# Design review: a minibinder against an Archangiaceae subtilisin inhibitor domain-containing protein

Target sequence: MTKMNAVLGCAVAAVLAGSAAWAGSRYGYPVFVDLTQRKAYGTLGAARNSTDATQFISCDVHAHKDGSKEMSCSARNTSGTYVYCTSTVAGLVDSARGISGDSFVFFEWDSSGACTYLGIGHSSEYAPKQL

Starting binder sequence: GANFDGIDDPELREAIRTVFQATAKVINGEELAEEEKATLKRFREKYPKELEKHVGADLKKHFSGEVYEKAMAFVKALAKGTLDEAAAELRAAN

A model of the two together, with the target as the first chain:
């Protein structure tokens, strides 16, 4: 095989390697829990799609027949660290309704166990849940 | 998380949330303030069987083995002089 054929083969391989990026940008967070800063986050799709059966992240809203409402968030990281917070603050309750199957979720809590922050991200970078 | 299916009593819902959250805190190695312990004792005295039932079901979803057993012992000890010992045993189990 000539030097020119070897160089051509390397260039073709480099071009083919670059074609793997034609799907859009992808990013996902495994579930992270920080007990010192009292924060947790993750992308629902990445957590579901992971081979790690331990991790999850979740927020929910409960509405009761007496008209009261609350939200809660929970997470468990790959080490099995489990956290849970709740709130009746209307802004947090309303925000929790915005979570969808492929959202990024970030939440914080205080020393009493009340949720104090909920951030929700929607990005084409986040994979949907897969079976 | 806590499940409130079929629970119409708002104070019982608050008790379940509070006891479950406190149990999870202790599992993670945190200390309980004296005010928190007083609140837990009051809830345990008012809803002894209901807390064991509902918090127990919620704990079973997330914990197993010795951690679950010691978490239930902690829930049962909330109104007793052995609470600090039960909390220490639960922290050691994790």
């Amino acid at each position: 095989m000539t030097k020119m054929n070897a160089v051509l083969g390397c260039a073709v391989a480099a071009v083919l390697a670059g074609s793997a990026a034609w799907a859009g940008s992808r990013y996902g967070y495994p579930v992270f829990v920080d007990l010192t800063q009292r924060k947790a986050y993750g992308t629902l799709g990445a957590a579901r799609n992971s081979t790690d059966a331990t991790q999850f992240i979740s927020c929910d809203v409960h509405a009761h027949k007496d008209g009261s409402k609350e939200m809660s968030c929970s997470a468990r990281n790959t080490s099995g660290t489990y956290v849970y917070c709740t709130s009746t603050v209307a802004g947090l309750v309303d925000s929790a309704r915005g979570i969808s199957g492929d959202s990024f979720v970030f939440f914080e809590w205080d020393s009493s166990g009340a949720c104090t922050y909920l951030g929700i991200g929607h990005s084409s970078e986040y994979a949907p849940k897969q079976l | 998380g806590a499940n409130f299916d079929g629970i119409d009593d708002p104070e019982l819902r608050e008790a379940i949330r509070t006891v479950f959250q406190a149990t999870a805190k202790v599992i993670n190695g945190e200390e309980l303030a004296e005010e928190e312990k007083a609140t837990l004792k009051r809830f345990r005295e008012k809803y002894p069987k209901e807390l064991e039932k509902h918090v127990g079901a919620d704990l079973k979803k997330h914990f197993s083995g010795e951690v679950y057993e010691k978490a239930m012992a902690f829930v049962k000890a909330l109104a007793k002089g052995t609470l600090d010992e039960a909390a220490a045993e639960l922290r050691a189990a994790n």

The target is a subtilisin inhibitor domain-containing protein from Archangiaceae, possibly a single domain of it. The site spans strands bearing Glu70, Tyr82, Tyr84 and Thr86, and loops bearing Leu35, Lys65, Asp66 and Ser111 to Gly113. The 94-residue binder meets it mainly through helix 1, with further contacts from its N-terminal loop and the end of helix 3.

All structures and binding effects here are model predictions, and experiments might show otherwise.

## 1. Lysine in place of Asn28

Taken alone, lysine in place of Asn28 may well make binding far weaker than in the starting design, which remains the running best. In helix 1, Asn28 rests against target Leu35 and hydrogen-bonds to the backbone of target Tyr82. The variant cannot be placed reliably on the target; a long, charged side chain plausibly fits poorly where a short amide meets the backbone.

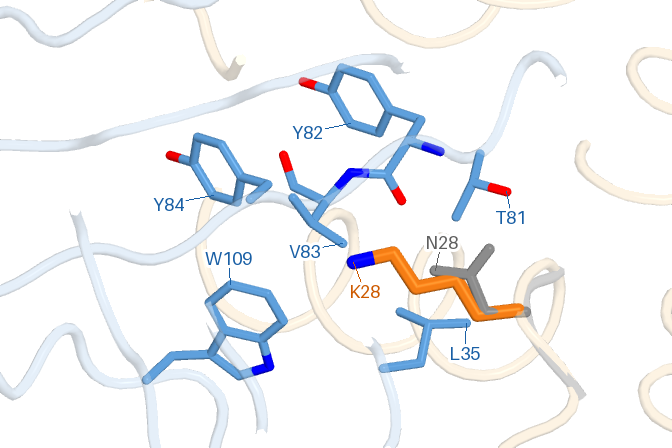
Lysine (orange) in place of Asn28 (gray), overlaid on the earlier pose, with target residues including Leu35 and Tyr82 in blue. Each close-up shows one of several predicted models, with close polar atoms joined by dashes; a bond that most other predictions lack is treated as absent in the text.

## 2. Leucine in place of Lys25

With leucine in place of Lys25, predicted binding rises, and the substitution is carried forward. This helix 1 position trades a hydrogen bond to the backbone of target Ser111 for packing against target Ser112 and Gly113, whose small size may let a nonpolar side chain lie close. Binder Gln21 also gains hydrogen bonds to target Thr86 and the Ser112 backbone, and binder Glu30 forms a salt bridge with target Arg38.

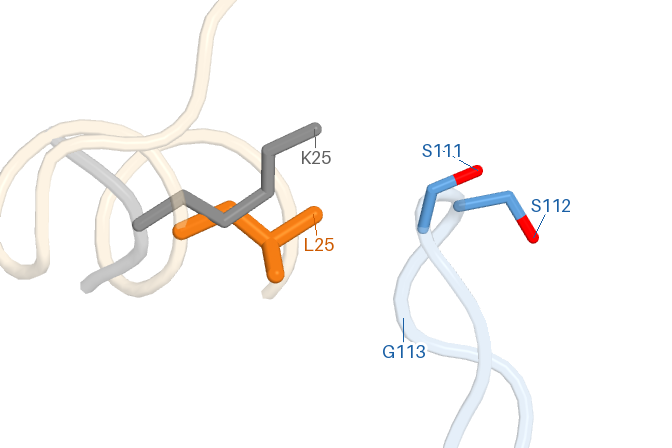
Leucine in place of Lys25, beside target Ser111, Ser112 and Gly113.

## 3. Threonine in place of Leu25

Threonine in place of Leu25 is predicted to be strongly unfavorable for binding, so leucine stays. No trustworthy bound arrangement emerges. Threonine may be too short and polar to cover target Ser112 and Gly113, and its branching next to the backbone may also unsettle the helix.

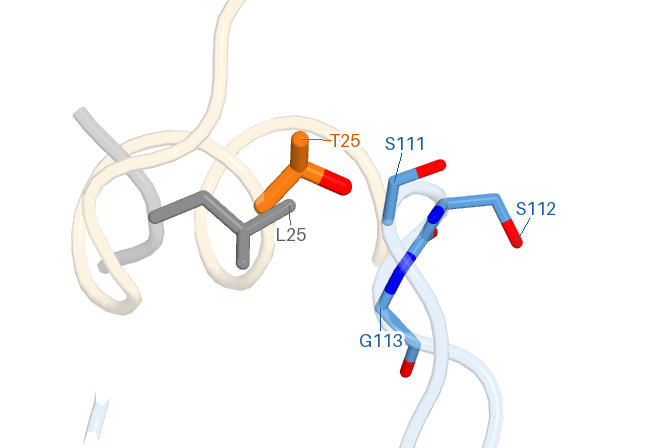
Threonine in place of Leu25, beside target Ser111, Ser112 and Gly113.

## 4. Leucine in place of Arg17

With leucine in place of Arg17, the binder likely ranks below the running best. In helix 1, Arg17 forms a salt bridge with target Glu70 and lies against target Thr86. Leucine touches Glu70 but cannot pair with its charge, a probable reason for the decline. Binder Gly1 also loses its backbone hydrogen bond to target Tyr82.

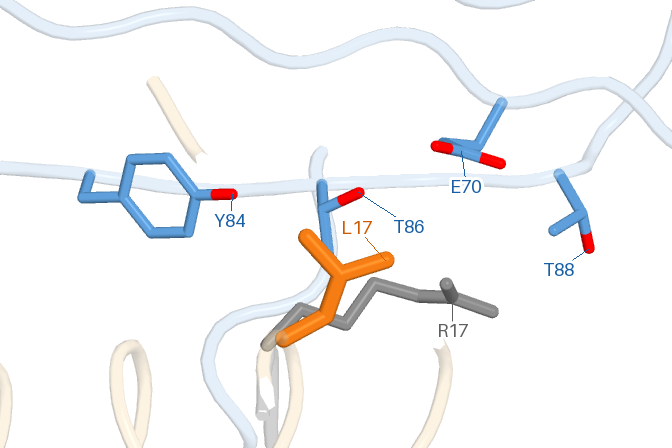
Leucine in place of Arg17, near target Glu70 and Thr86.

## 5. Glutamine in place of Gly1

The variant with glutamine in place of Gly1 may well bind as tightly as the running best. A backbone hydrogen bond to target Tyr82 gives way to hydrogen bonds with target Ser58 and Ser74, while binder Arg17 adds packing against target Glu70. The N-terminus seems to exchange polar contacts of similar worth, and glycine is kept.

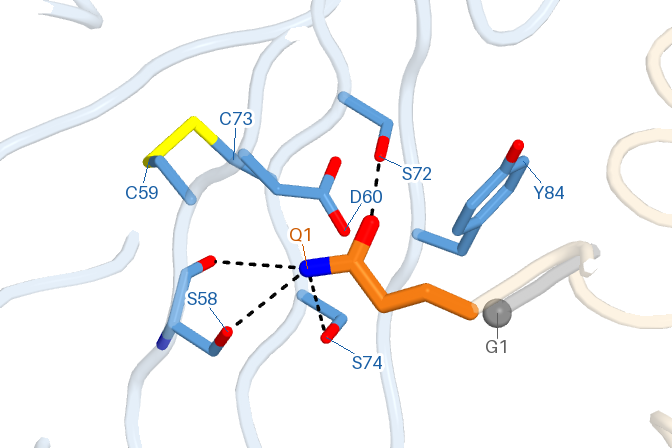
Glutamine in place of Gly1, near target Ser58, Asp60 and Ser74.

## 6. Glutamine in place of His62

With glutamine in place of the binder's His62, modelled binding holds steady, and histidine is kept. Histidine sits against target Tyr82, whereas glutamine only grazes it and target Arg76. Close packing from this helix 3 position therefore seems to contribute little.

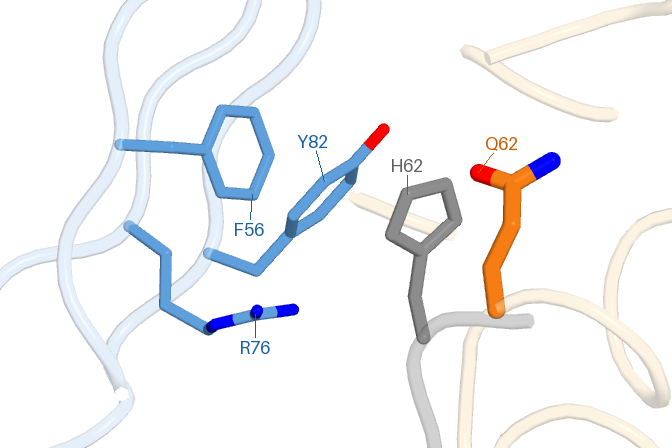
Glutamine in place of binder His62, near target Phe56, Arg76 and Tyr82.

## 7. Asparagine in place of Leu25

Asparagine in place of Leu25 is computed to be unfavorable for binding. Leucine's packing against target Ser112 and Gly113 is replaced by a faint contact with target Ser111. Binder Gln21 loses its hydrogen bonds to target Thr86 and Ser112, as does binder Arg13 to target His64. A short polar side chain again appears a poor match for this loop.

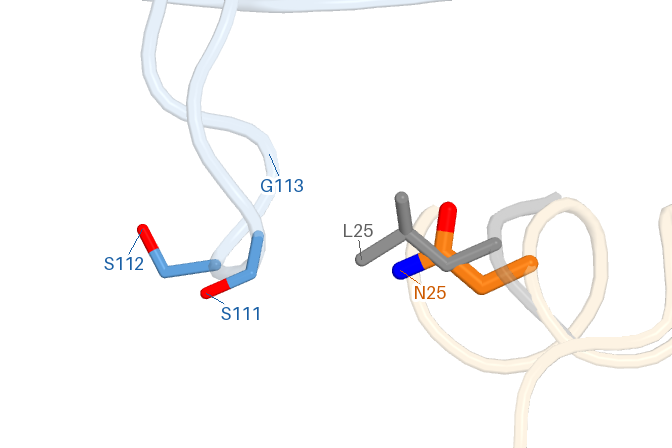
Asparagine in place of Leu25, beside target Ser111, Ser112 and Gly113.

## 8. Glycine in place of Ala2, serine in place of Phe63

With glycine in place of Ala2 and serine in place of Phe63, the binder likely ranks below the running best. Both are loop positions. The backbone hydrogen bond from position 2 moves from target Tyr84 to target His62, and target Tyr82 loses its contacts with binder Gly1, Phe20 and position 63. Uncovering that tyrosine may be costly, but the two substitutions cannot be separated here.

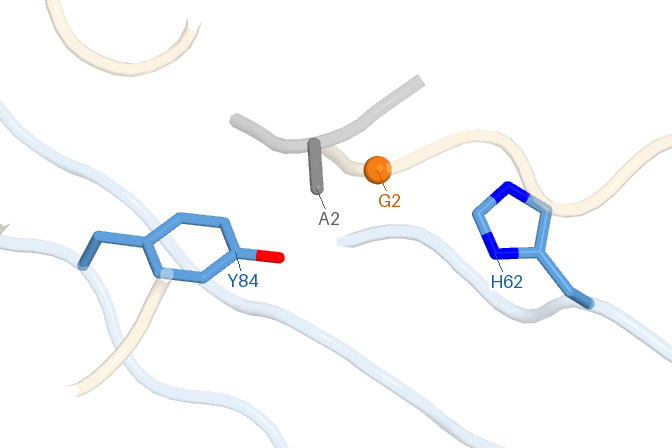
Glycine in place of Ala2, near target His62 and Tyr84.

## 9. Isoleucine in place of Ala2, valine in place of Ala24

Taken together, isoleucine in place of Ala2 and valine in place of Ala24 may well tighten binding, and both join the running best. Ile2 lies against target Tyr84, replacing a backbone hydrogen bond. In helix 1, Val24 reaches target Tyr82, where alanine has no consistent contact. Added nonpolar packing may outweigh the loss of binder Gln21's hydrogen bonds to target Thr86 and Ser112, though neither substitution can be credited alone.

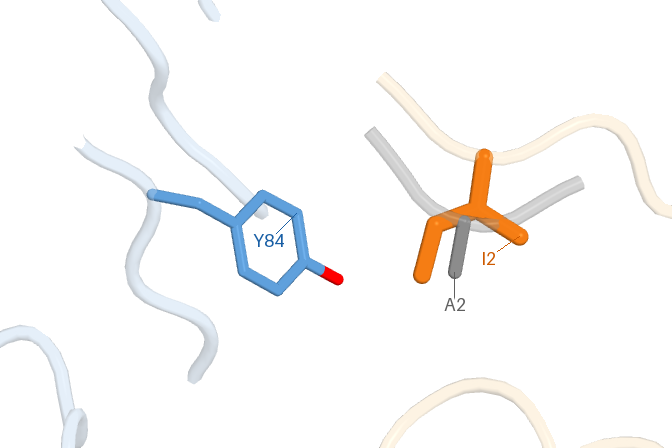
Isoleucine in place of Ala2, beside target Tyr84.

## 10. Arginine in place of Gln21

With arginine in place of Gln21, computed binding rises, and the substitution is carried forward. This helix 1 residue keeps its packing against target Tyr84 and Gly113 and extends to target Ala114. Its hydrogen bonding shifts from the target's Gly113 backbone to Thr86 and the Ser112 backbone. Arginine's length and hydrogen-bond donors probably help it span strand and loop.

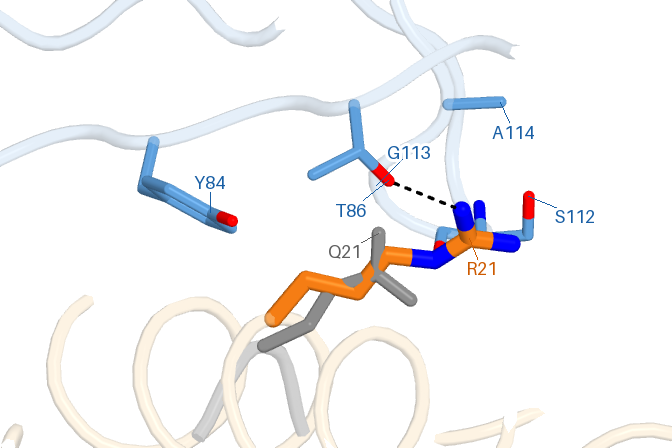
Arginine in place of Gln21, near target Tyr84, Thr86 and Ser112 to Ala114.

## 11. Leucine in place of Arg13

Leucine in place of Arg13 is expected to be unfavorable for binding. From helix 1, arginine lies against target His64, forms a salt bridge with target Asp66 and hydrogen-bonds to target Ser68. Leucine merely brushes His64. New contacts elsewhere apparently fail to make up for leaving this polar patch unpartnered.

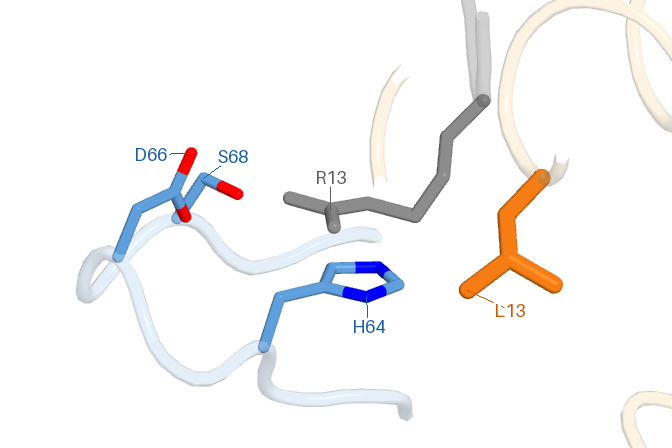
Leucine in place of Arg13, near target His64, Asp66 and Ser68.

## 12. Glycine in place of Phe63

With glycine in place of Phe63, the binder likely ranks below the running best. The phenylalanine ring rests on target Tyr82, while glycine makes no lasting contact with the target. This single substitution supports a role for the ring, although greater loop flexibility could also contribute.

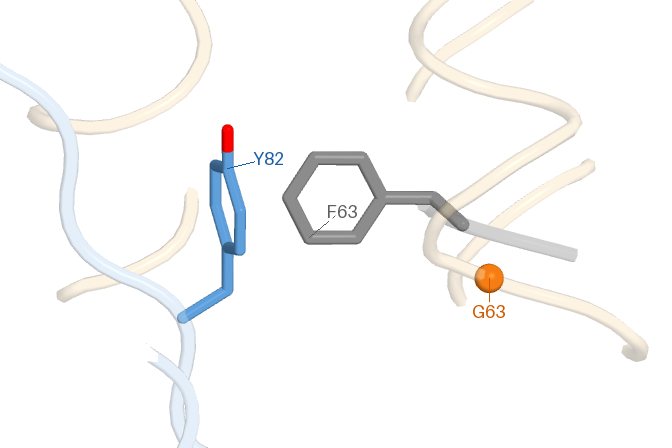
Glycine in place of Phe63, near target Tyr82.

## 13. Leucine in place of Val24

On its own, leucine in place of Val24 may well leave the binder far weaker than the running best. Valine nestles against target Tyr82, Val83 and Tyr84, whereas the variant has no dependable placement. Both side chains are nonpolar, so size or shape is the likely cause: leucine may not fit between helix and strand.

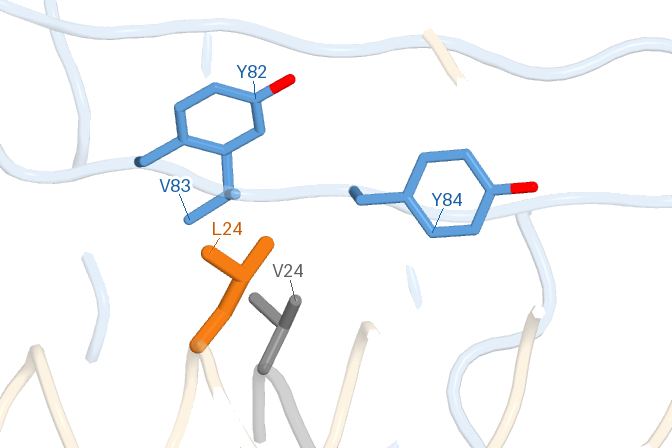
Leucine in place of Val24, beside target Tyr82, Val83 and Tyr84.

## 14. Leucine in place of Asn28

With leucine in place of Asn28, predicted binding drops sharply. Leucine keeps the contact with target Leu35 and adds target Val83, but its side chain cannot hydrogen-bond to the backbone of target Tyr82. Binder Arg21 also loses its bond to target Thr86. Together with the lysine variant, this suggests a need for a compact, neutral hydrogen-bonding group.

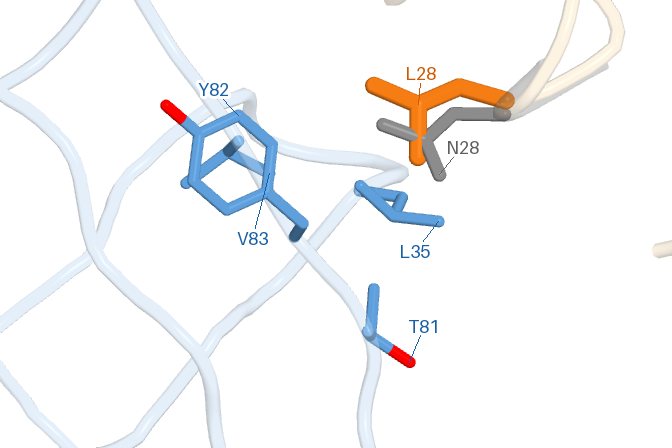
Leucine in place of Asn28, near target Leu35, Tyr82 and Val83.

## 15. Histidine in place of Arg13, methionine in place of His62

Histidine in place of Arg13, combined with methionine in place of binder His62, is predicted to be strongly unfavorable for binding. The variant's position on the target is too uncertain to read contacts from. Variants 6 and 11 make the loss of arginine's bonds to target Asp66 and Ser68 the likelier cause, but methionine near target Tyr82 may share the blame.

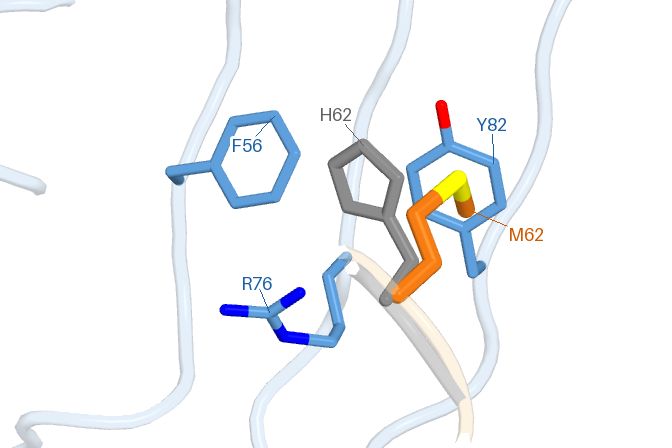
Methionine in place of binder His62, overlaid on the earlier pose, near target Phe56, Arg76 and Tyr82.

## 16. Histidine in place of Arg21

With histidine in place of Arg21, the binder likely ranks far below the running best. Histidine contacts target Ser112 and Gly113 and hydrogen-bonds to the latter's backbone, but no longer reaches target Tyr84 or Thr86. Glutamine and arginine both lie against Tyr84, so engaging the loop alone seems insufficient.

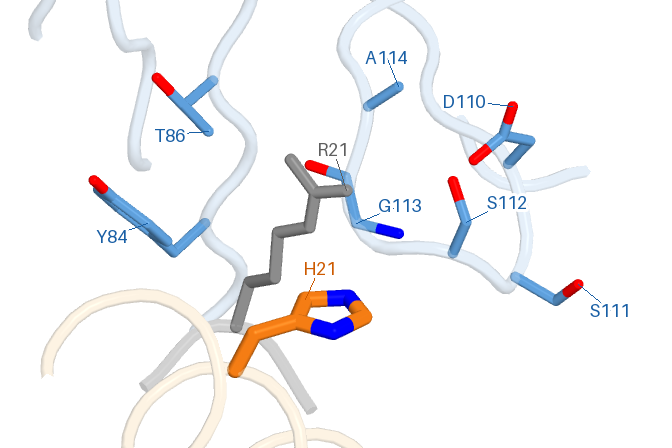
Histidine in place of Arg21, near target Tyr84, Thr86, Ser112 and Gly113.

## 17. Lysine in place of Leu25, isoleucine in place of Glu30

The variant with lysine in place of Leu25 and isoleucine in place of Glu30 may well bind far less tightly than the running best. Lysine returns to the backbone of target Ser111, giving up the packing against target Ser112 and Gly113. In the binder's adjoining loop, Ile30 cannot keep the salt bridge with target Arg38. Variant 2 suggests that lysine accounts for some of the decline; the bridge's share is unknown.

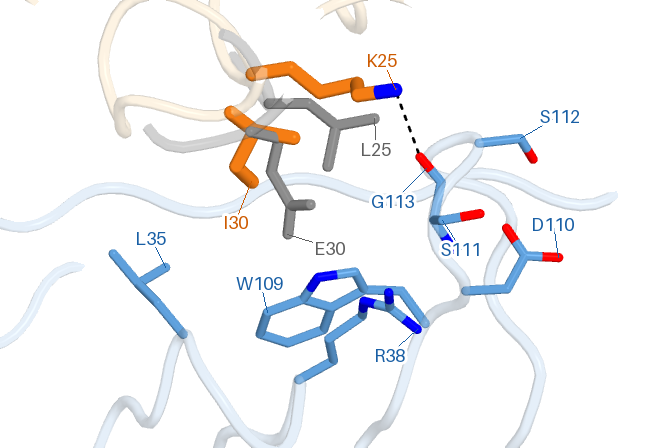
Lysine in place of Leu25 and isoleucine in place of Glu30, near target Arg38 and Ser111 to Gly113.

## 18. Phenylalanine in place of Glu36

With phenylalanine in place of Glu36, modelled binding rises, and the substitution is kept. Both side chains contact target Ser112 from helix 2, and binder Arg21 shifts some packing from target Ala114 to Ser112. A ring may cover the loop better than a carboxylate, but the contacts do not clearly explain the gain.

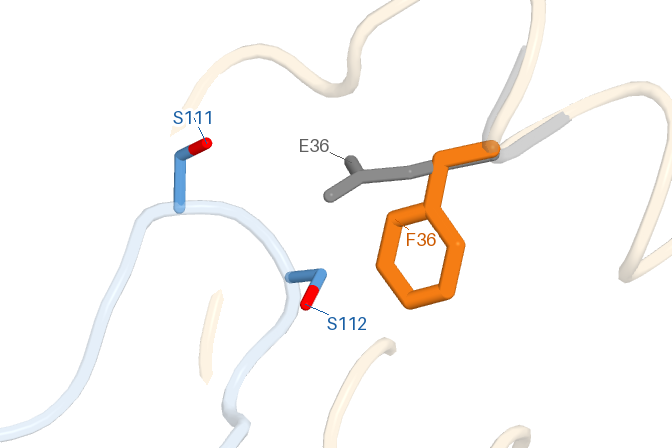
Phenylalanine in place of Glu36, beside target Ser111 and Ser112.

## The overall best design

Variant 18 is the overall best and is predicted to bind far better than the start, with a confidently modelled interface. It carries five substitutions: Ile2, Arg21, Val24, Leu25 and Phe36.

Final sequence: GINFDGIDDPELREAIRTVFRATVLVINGEELAEEFKATLKRFREKYPKELEKHVGADLKKHFSGEVYEKAMAFVKALAKGTLDEAAAELRAAN

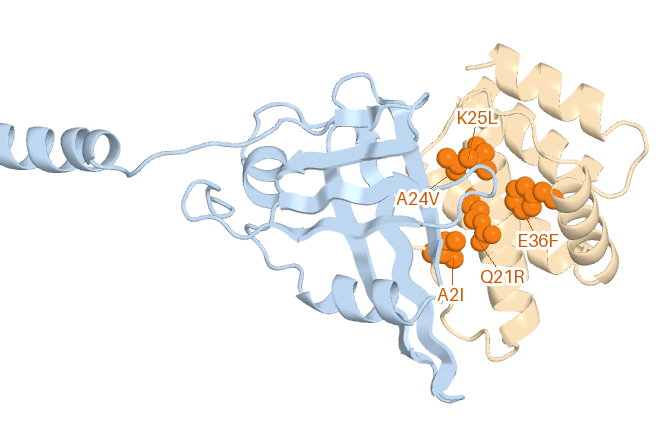
The final complex, with the target pale blue, the binder pale orange and side chains that differ from the start as orange spheres.

## What this target wants from a binder

The predictions favor an interface carried by helix 1. Arginines at binder positions 13 and 17 pair with target Asp66 and Glu70, and another at 21 links target Tyr84 and Thr86 to the Ser112 loop. Position 24 suits a compact nonpolar side chain such as valine, 25 suits leucine against target Ser112 and Gly113, and 28 suits asparagine bonded to the backbone of target Tyr82.

Outside that helix, they favor phenylalanine at binder positions 36 and 63. Binder Ile2 and Glu30 are reasonable to keep, though neither is tested alone, and binder positions 1 and 62 both tolerate glutamine.

The predictions argue against leucine at 13 or 17, histidine at 21, the bulkier leucine at 24, polar or charged residues at 25, lysine or leucine at 28, and removing the ring at 63.